Target, an ester cyclase from Halobacteria: MVTIGDENKELVRRVNDGLNEQSREVFAALHADDVVVHDGSEEIRGIDAALEHESELWTAFPDIHHTLETVLADGDEVAYRFTATGTHEGPFHGVPPTGRAFEITGHGSVRIEDGELAEVWLDYDALGMLRQLGVVDSPSE

Starting nanobody, numbered sequentially along the chain: QVQLQESGGGLVQAGGSLRLSCAASGNTFGLNVMGWYRQAPGKEREFVAAITRGGDTGYADSVKGRFTISRDNAKNTVYLQMNSLKPEDTAVYYCASILGTYWGQGTQVTVSS

The predicted pose of the binder on its target:
Amino acid sequence: MVTIGDENKELVRRVNDGLNEQSREVFAALHADDVVVHDGSEEIRGIDAALEHESELWTAFPDIHHTLETVLADGDEVAYRFTATGTHEGPFHGVPPTGRAFEITGHGSVRIEDGELAEVWLDYDALGMLRQLGVVDSPSE
Amino acid sequence: QVQLQESGGGLVQAGGSLRLSCAASGNTFGLNVMGWYRQAPGKEREFVAAITRGGDTGYADSVKGRFTISRDNAKNTVYLQMNSLKPEDTAVYYCASILGTYWGQGTQVTVSS
Repeated sequence: MVTIGDENKELVRRVNDGLNEQSREVFAALHADDVVVHDGSEEIRGIDAALEHESELWTAFPDIHHTLETVLADGDEVAYRFTATGTHEGPFHGVPPTGRAFEITGHGSVRIEDGELAEVWLDYDALGMLRQLGVVDSPSE
Repeated sequence: QVQLQESGGGLVQAGGSLRLSCAASGNTFGLNVMGWYRQAPGKEREFVAAITRGGDTGYADSVKGRFTISRDNAKNTVYLQMNSLKPEDTAVYYCASILGTYWGQGTQVTVSS
């Protein structure tokens, strides 16, 4: 027997697969047109802006990959822990490609409405990423 | 909901110095990594320097040893001390949140030979 929680977790896994395939079509099919993405303290509103954000990441890190580690569902919400990796091979926020790789962890949650992601919250180790890419120095160890 | 305002630009002779300031206002809680970019006419915007809230820094190779970024967290202000300026440093300098969406309006720096 398949539960609503199982279906919602599978939806998130399909979104993750689509991100790793860098598929604009899958992304658009699985997110609401008026999706809101909370990237830390910043908001990205609407499917077009969300796709542009992902496209910038795909350009900067052509091998970007997200691995879902823990996926939990409760009602219309799914929470997940992930690991992200990539190699800096394109321009990223005005920083020329460094050729360095990153590996960071993060967490997210989503609210699902009518079989689509309606709202997304992402918090990840952005400072660690910048340190690994050499944009800022690492603290003394 | 964050506003960034640059100041301190101007005309300076080659070999001279300028100090740029960037005051942040609004909901500044999430401004962990701040930095400077520059754009010369006809060129793409390029990274210059970044600083974390904890004071760790990074610089583009073209400015290492000549430019120093610093910040005063209590004033929500980031600074760029530019020494040994060259005509090639002529550009509009922008303060920005690194990896974020906030940008200042820019301040012109012109270095004459």

All structures and binding outcomes described here were computed rather than measured.

## Variant 1: T57R and G58T

Here T57R with G58T sharply lowered predicted binding. In the starting binder's CDR2, T57 formed a backbone-to-backbone hydrogen bond with target D137, while G58 grazed target V135, V136 and D137. The variant could not be placed reliably on the target. A side chain at position 58 may have crowded this close approach, although the arginine could also have been responsible.

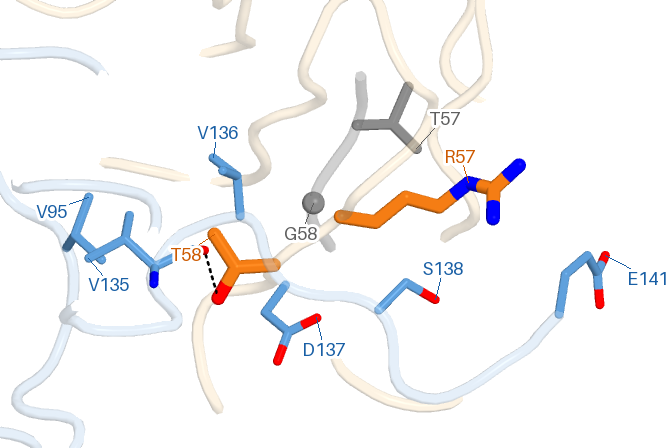
T57R and G58T near target V95, V135, V136, D137, S138 and E141, with old side chains gray, new ones orange and target residues blue. The close-ups each come from a single predicted structure, whose polar contacts are dashed; the discussion ignores those that don't recur across predictions.

## Variant 2: V33I, A50I and T57Q

When V33I, A50I and T57Q were modeled, the complex was stabilized. Binder A50 had scarcely reached target V135 and V136, whereas I50 packed against V135. In CDR1, I33 kept the contact with target L130, and in CDR2, Q57 kept the backbone bond to target D137. The binder also gained hydrogen bonds from G30 to target S41 and from S97 to target E42, while losing some packing at Y37, F47 and T52.

Larger aliphatic side chains plausibly fitted the nonpolar surface better, though no change was isolated. All three were carried forward as the running best.

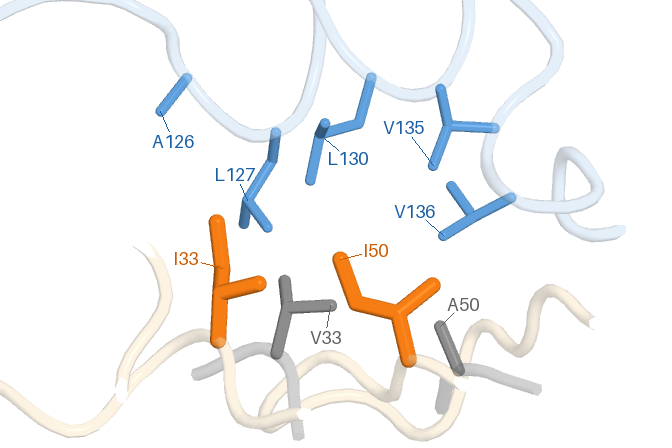
V33I and A50I beside target A126, L127, L130, V135 and V136.

## Variant 3: I50E and S97M

With I50E and S97M, predicted affinity sank far below the running best. Binder I50 had rested on target V135 and S97 had hydrogen-bonded to target E42, but now no dependable pose emerged. Both changes looked chemically mismatched: glutamate brought charge to a hydrophobic contact, and methionine lacked serine's hydroxyl.

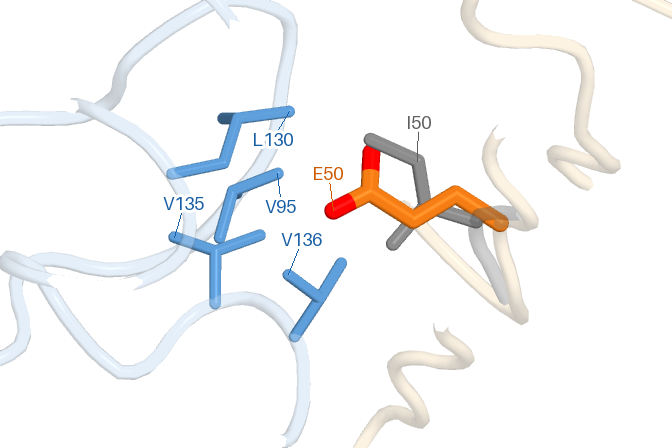
I50E, overlaid on the earlier pose, near target V95, L130, V135 and V136.

## Variant 4: F29W, S97D and L99N

Against the running best, F29W, S97D and L99N gave worse predicted binding. Binder W29 lost the faint contact with target S41, and D97 lost the hydrogen bond to target E42, perhaps because the two acids repelled each other. In the running best, binder L99 lay against target D39 and E42, with a backbone bond to the latter; N99 kept only the E42 packing. Hydrogen bonds from binder G30 and T101 also disappeared.

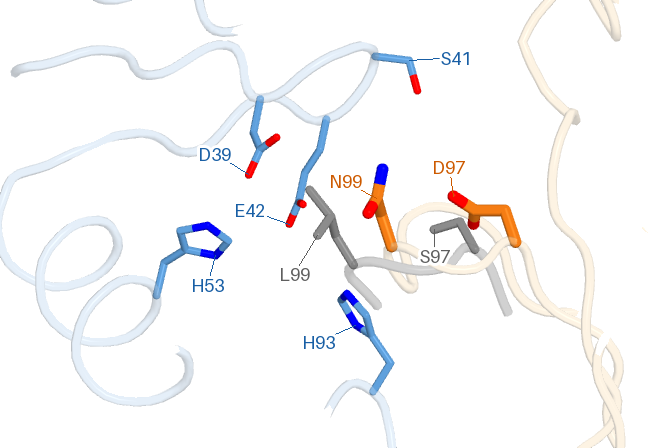
L99N and S97D among target D39, S41, E42, H53 and H93.

## Variant 5: D56Y and L99K

Here D56Y with L99K lowered predicted binding. Binder Y56 spread across target L127, R131 and V136 through P139, but gave up aspartate's salt bridge to R131. Binder K99 formed a new salt bridge with target D39, while S97 lost its bond to target E42. The broader contacts apparently did not repay those losses: touching more of a target need not improve a design.

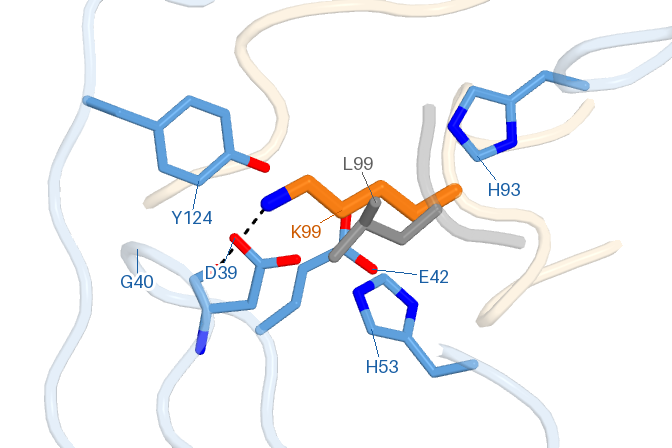
L99K beside target D39, G40, E42, H53, H93 and Y124.

## Variant 6: G30L and G58Y

When G30L and G58Y were modeled, the complex was strongly destabilized, leaving no trustworthy pose. The backbone of binder G30 had bonded to target S41, and G58 had lain at the edge of target V135 and V136. Glycine permits tight approaches and unusual backbone angles, so either bulky replacement could have disturbed the fit.

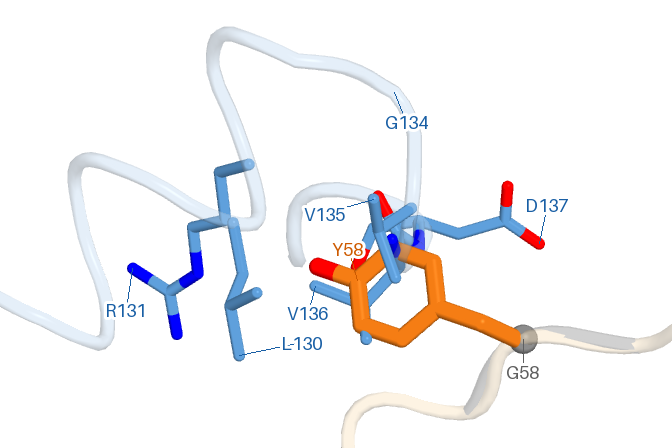
G58Y, overlaid on the earlier pose, near target L130, R131 and G134 through D137.

## Variant 7: D56Q and Y102L

The D56Q and Y102L variant's predicted affinity fell well below the running best, and its placement was uncertain. Glutamine removed the charge that had paired binder D56 with target R131. Since binder Y102 had only brushed target S41 and E42, the missing salt bridge seemed the likelier cause.

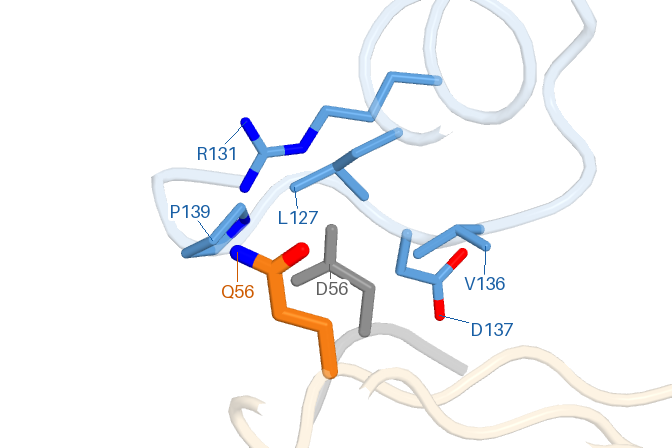
D56Q beside target L127, R131, V136, D137 and P139.

## Variant 8: L31I and Y102R

Compared with the running best, L31I with Y102R was about equivalent in predicted binding and was not kept. Binder I31 lost a marginal contact with target S41, and R102 merely grazed target E42 without forming a salt bridge. Elsewhere, binder L99 traded target D39 and E42 for F92. Both changed positions appeared peripheral enough to tolerate these replacements.

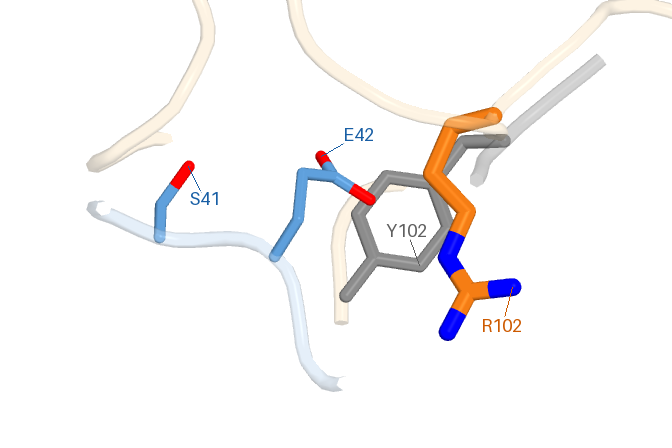
Y102R near target S41 and E42.

## Variant 9: G30L and T52D

Here G30L with T52D greatly reduced predicted binding, and no reliable complex emerged. Binder T52 had packed against target L127, a nonpolar neighbor poorly suited to aspartate. However, G30L again replaced the glycine whose backbone bonded to target S41, so the damage could have come from either site.

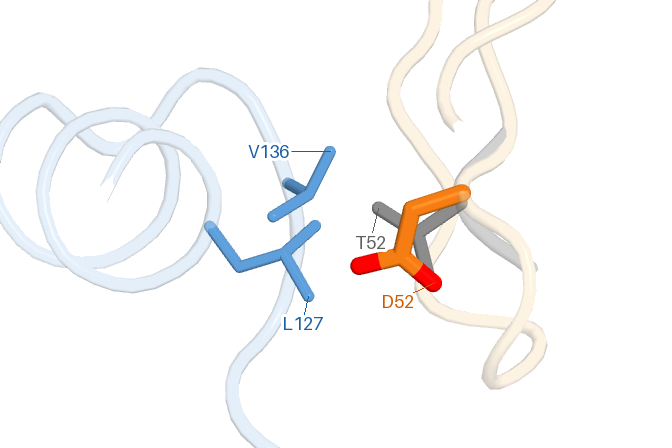
T52D, overlaid on the earlier pose, beside target L127 and V136.

## Variant 10: S97D and Y102R

When S97D and Y102R were modeled, the complex was destabilized. Binder D97 again lost serine's hydrogen bond to target E42, while R102 only skimmed target S41. Packing between binder I98 and target H93 also vanished. Because Y102R had been tolerated in variant 8, suspicion fell on the negative charge introduced near target E42.

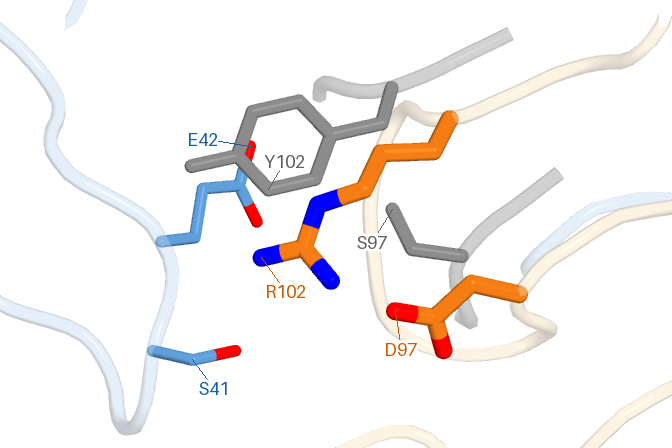
S97D and Y102R near target S41 and E42.

## Variant 11: I98V and L99F

The I98V and L99F variant's predicted affinity rose above the running best. Binder V98 preserved both the backbone hydrogen bond and the packing with target H93. Where L99 had lain against the target's acidic D39 and E42, F99 settled against F92, H93, A126 and L130, the patch that leucine had occupied in the starting design.

An aromatic ring plausibly suited this largely nonpolar patch, even though binder S97 and T101 lost interactions with target E42. Both changes entered the running best.

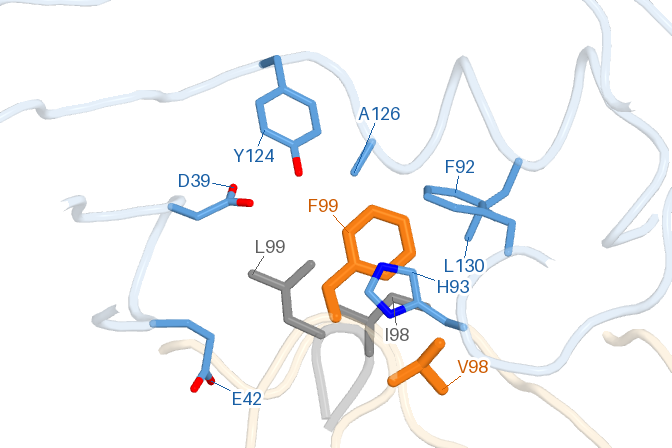
L99F and I98V among target D39, E42, F92, H93, Y124, A126 and L130.

## Variant 12: G30R, D56Q and G58P

Set against the new running best, G30R, D56Q and G58P were predicted to bind far worse, with no credible pose. The binder lost the D56 charge that paired with target R131, along with glycines bordering target S41 and V135. Proline may also have constrained the CDR2 backbone, but these effects could not be separated.

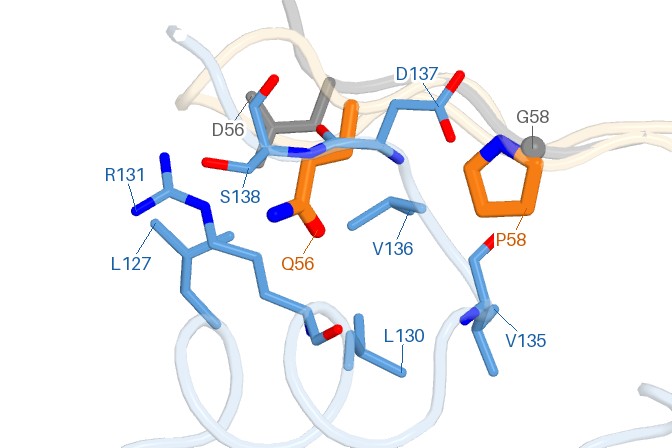
D56Q and G58P, overlaid on the earlier pose, near target L127, L130, R131 and V135 through S138.

## Variant 13: D56N and G58K

Here D56N with G58K cut predicted binding steeply and left the pose unresolved. Asparagine resembled binder D56 in size but could not form its salt bridge with target R131. Lysine also added a long, charged side chain where G58 had skirted target V135 and V136, so this was not a clean test of the salt bridge.

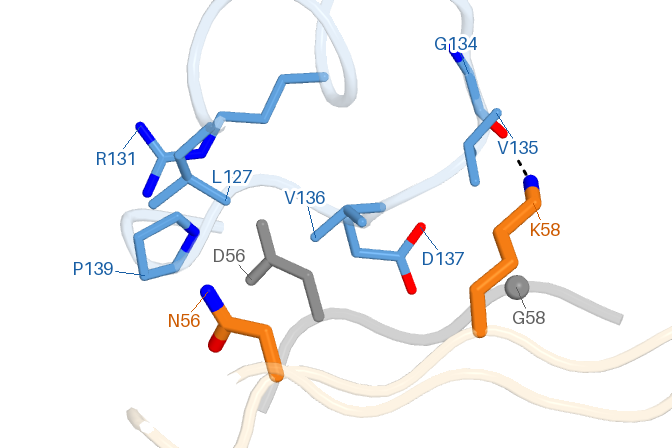
D56N and G58K near target L127, R131, G134 through D137, and P139.

## Variant 14: I50F and F99I

When I50F and F99I were modeled, the complex was severely destabilized and had no convincing arrangement. Binder I50 had packed against target V135 and V136, and F99 against the patch around target F92. Both replacements remained hydrophobic, suggesting that shape mattered: a ring may have been too large at 50, or isoleucine a poor fit at 99.

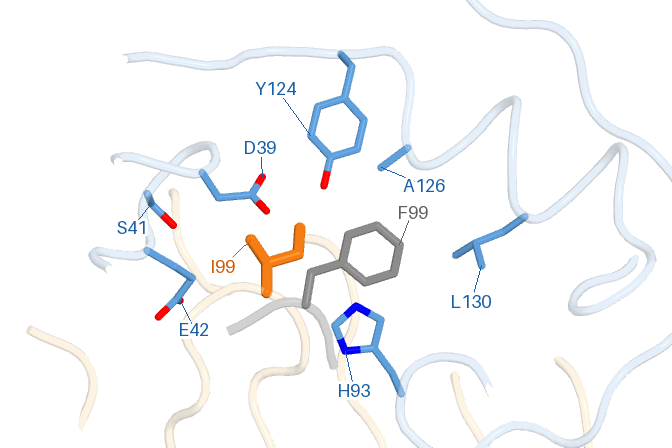
F99I, overlaid on the earlier pose, near target D39, S41, E42, H93, Y124, A126 and L130.

## Variant 15: T52L and S97N

With T52L and S97N, predicted affinity stayed roughly level with the running best. Binder L52 added target V136 to threonine's contact with L127, and N97 hydrogen-bonded to target E42, which S97 by then scarcely reached. The contacts did not explain the lack of improvement, and neither change was kept.

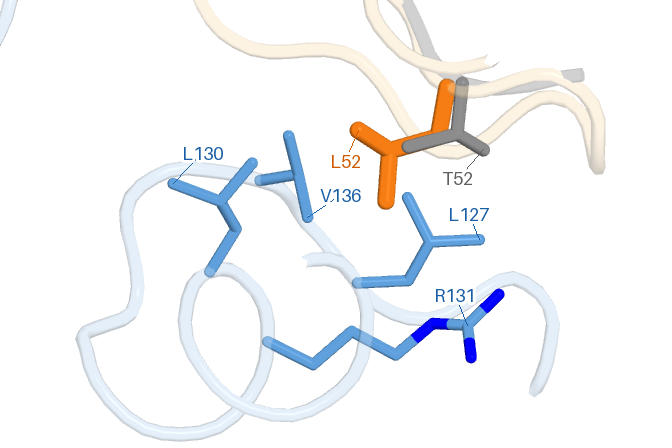
T52L beside target L127, L130, R131 and V136.

## Variant 16: R53I and G54L

Relative to the running best, R53I with G54L gave better predicted binding. Neither binder position had made steady contact before. Now L54 packed against target L127, I53 touched it lightly, and binder I33 reached it too. Covering this helix leucine probably helped, as might removing a positive charge from the loop facing target R131. Both changes were carried forward.

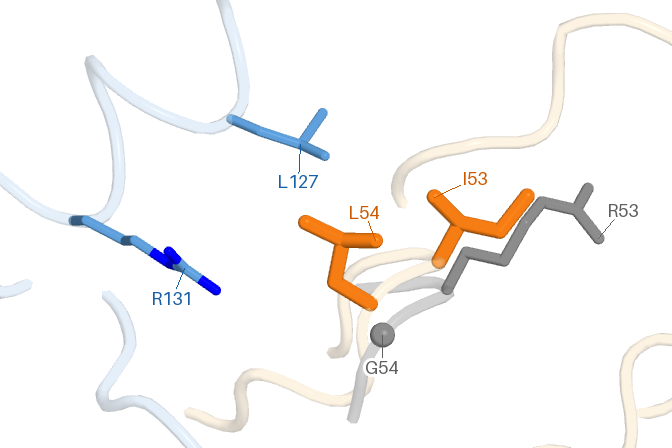
G54L and R53I near target L127 and R131.

## Variant 17: G30W, I50L and G100I

Here G30W, I50L and G100I greatly lowered predicted binding. Binder W30 and I100 turned glancing contacts into packing, both with target S41 and the latter also with E42. Binder L50 still met target V135 and V136, although T52 lost V136. These contacts hardly explained so large a drop; strain from replacing the glycines was one possibility.

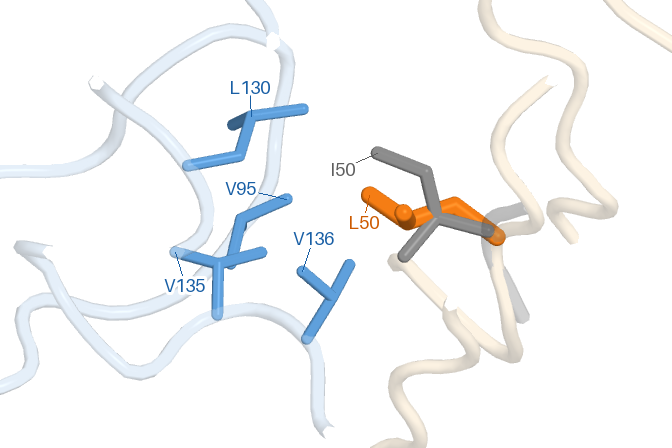
I50L beside target V95, L130, V135 and V136.

## Variant 18: I50Y and F99Y

When I50Y and F99Y were modeled, the complex was heavily destabilized and the binder adopted a different pose. Binder Y50 left target V135, packing against L127 and V136 and hydrogen-bonding to R131. Binder Y99 abandoned target F92, H93 and L130 for D39, G40, E42 and Y124, keeping only A126. The added bulk and hydroxyls may have been hard to accommodate at the original nonpolar sites.

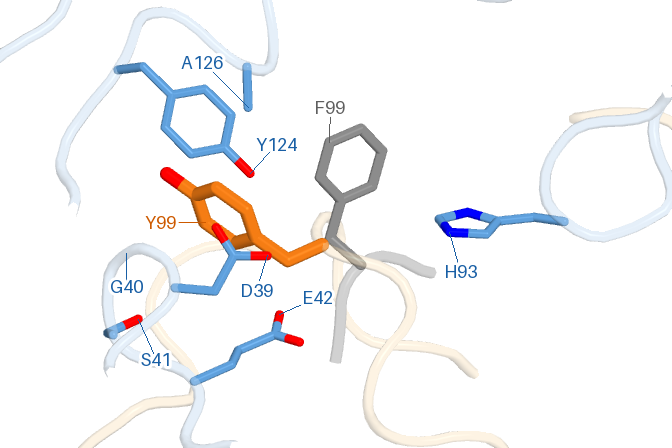
F99Y among target D39 through E42, H93, Y124 and A126.

## What the predictions favored

The best design overall was variant 16, predicted to bind far better than the start. It carried V33I, A50I, R53I, G54L, T57Q, I98V and L99F.

Final sequence: QVQLQESGGGLVQAGGSLRLSCAASGNTFGLNIMGWYRQAPGKEREFVAIITILGDQGYADSVKGRFTISRDNAKNTVYLQMNSLKPEDTAVYYCASVFGTYWGQGTQVTVSS

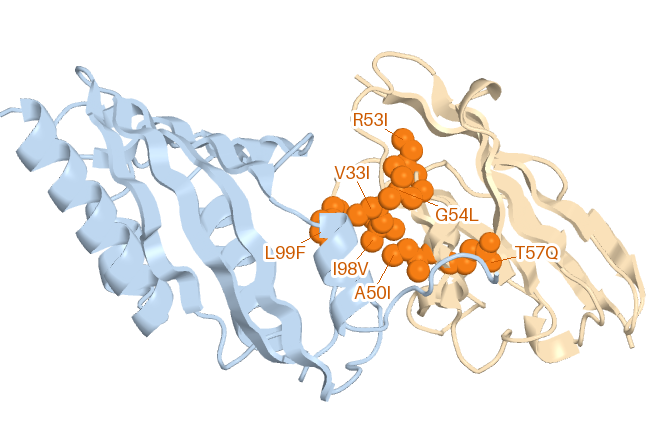
The whole final complex, with the target pale blue, the binder pale orange and side chains that differ from the start as orange spheres.

The predictions favored hydrophobic side chains of suitable shape: binder I33 and L54, alongside T52, against the target helix at L127; I50 against target V135 and V136; and F99 against target F92, H93, A126 and L130. Around these, they favored an acidic binder D56 paired with target R131, and backbone hydrogen bonds from Q57 to target D137 and from V98 to target H93. Binder Y37, F47 and T101 completed the interface at target H93, V95 and E42, respectively.

They disfavored variants that replaced binder G30 or G58, removed the charge at 56, put an acid at 50, 52 or 97, or departed from I50 and F99 once these were in place. Because every change was made alongside others, each of these preferences remained an inference.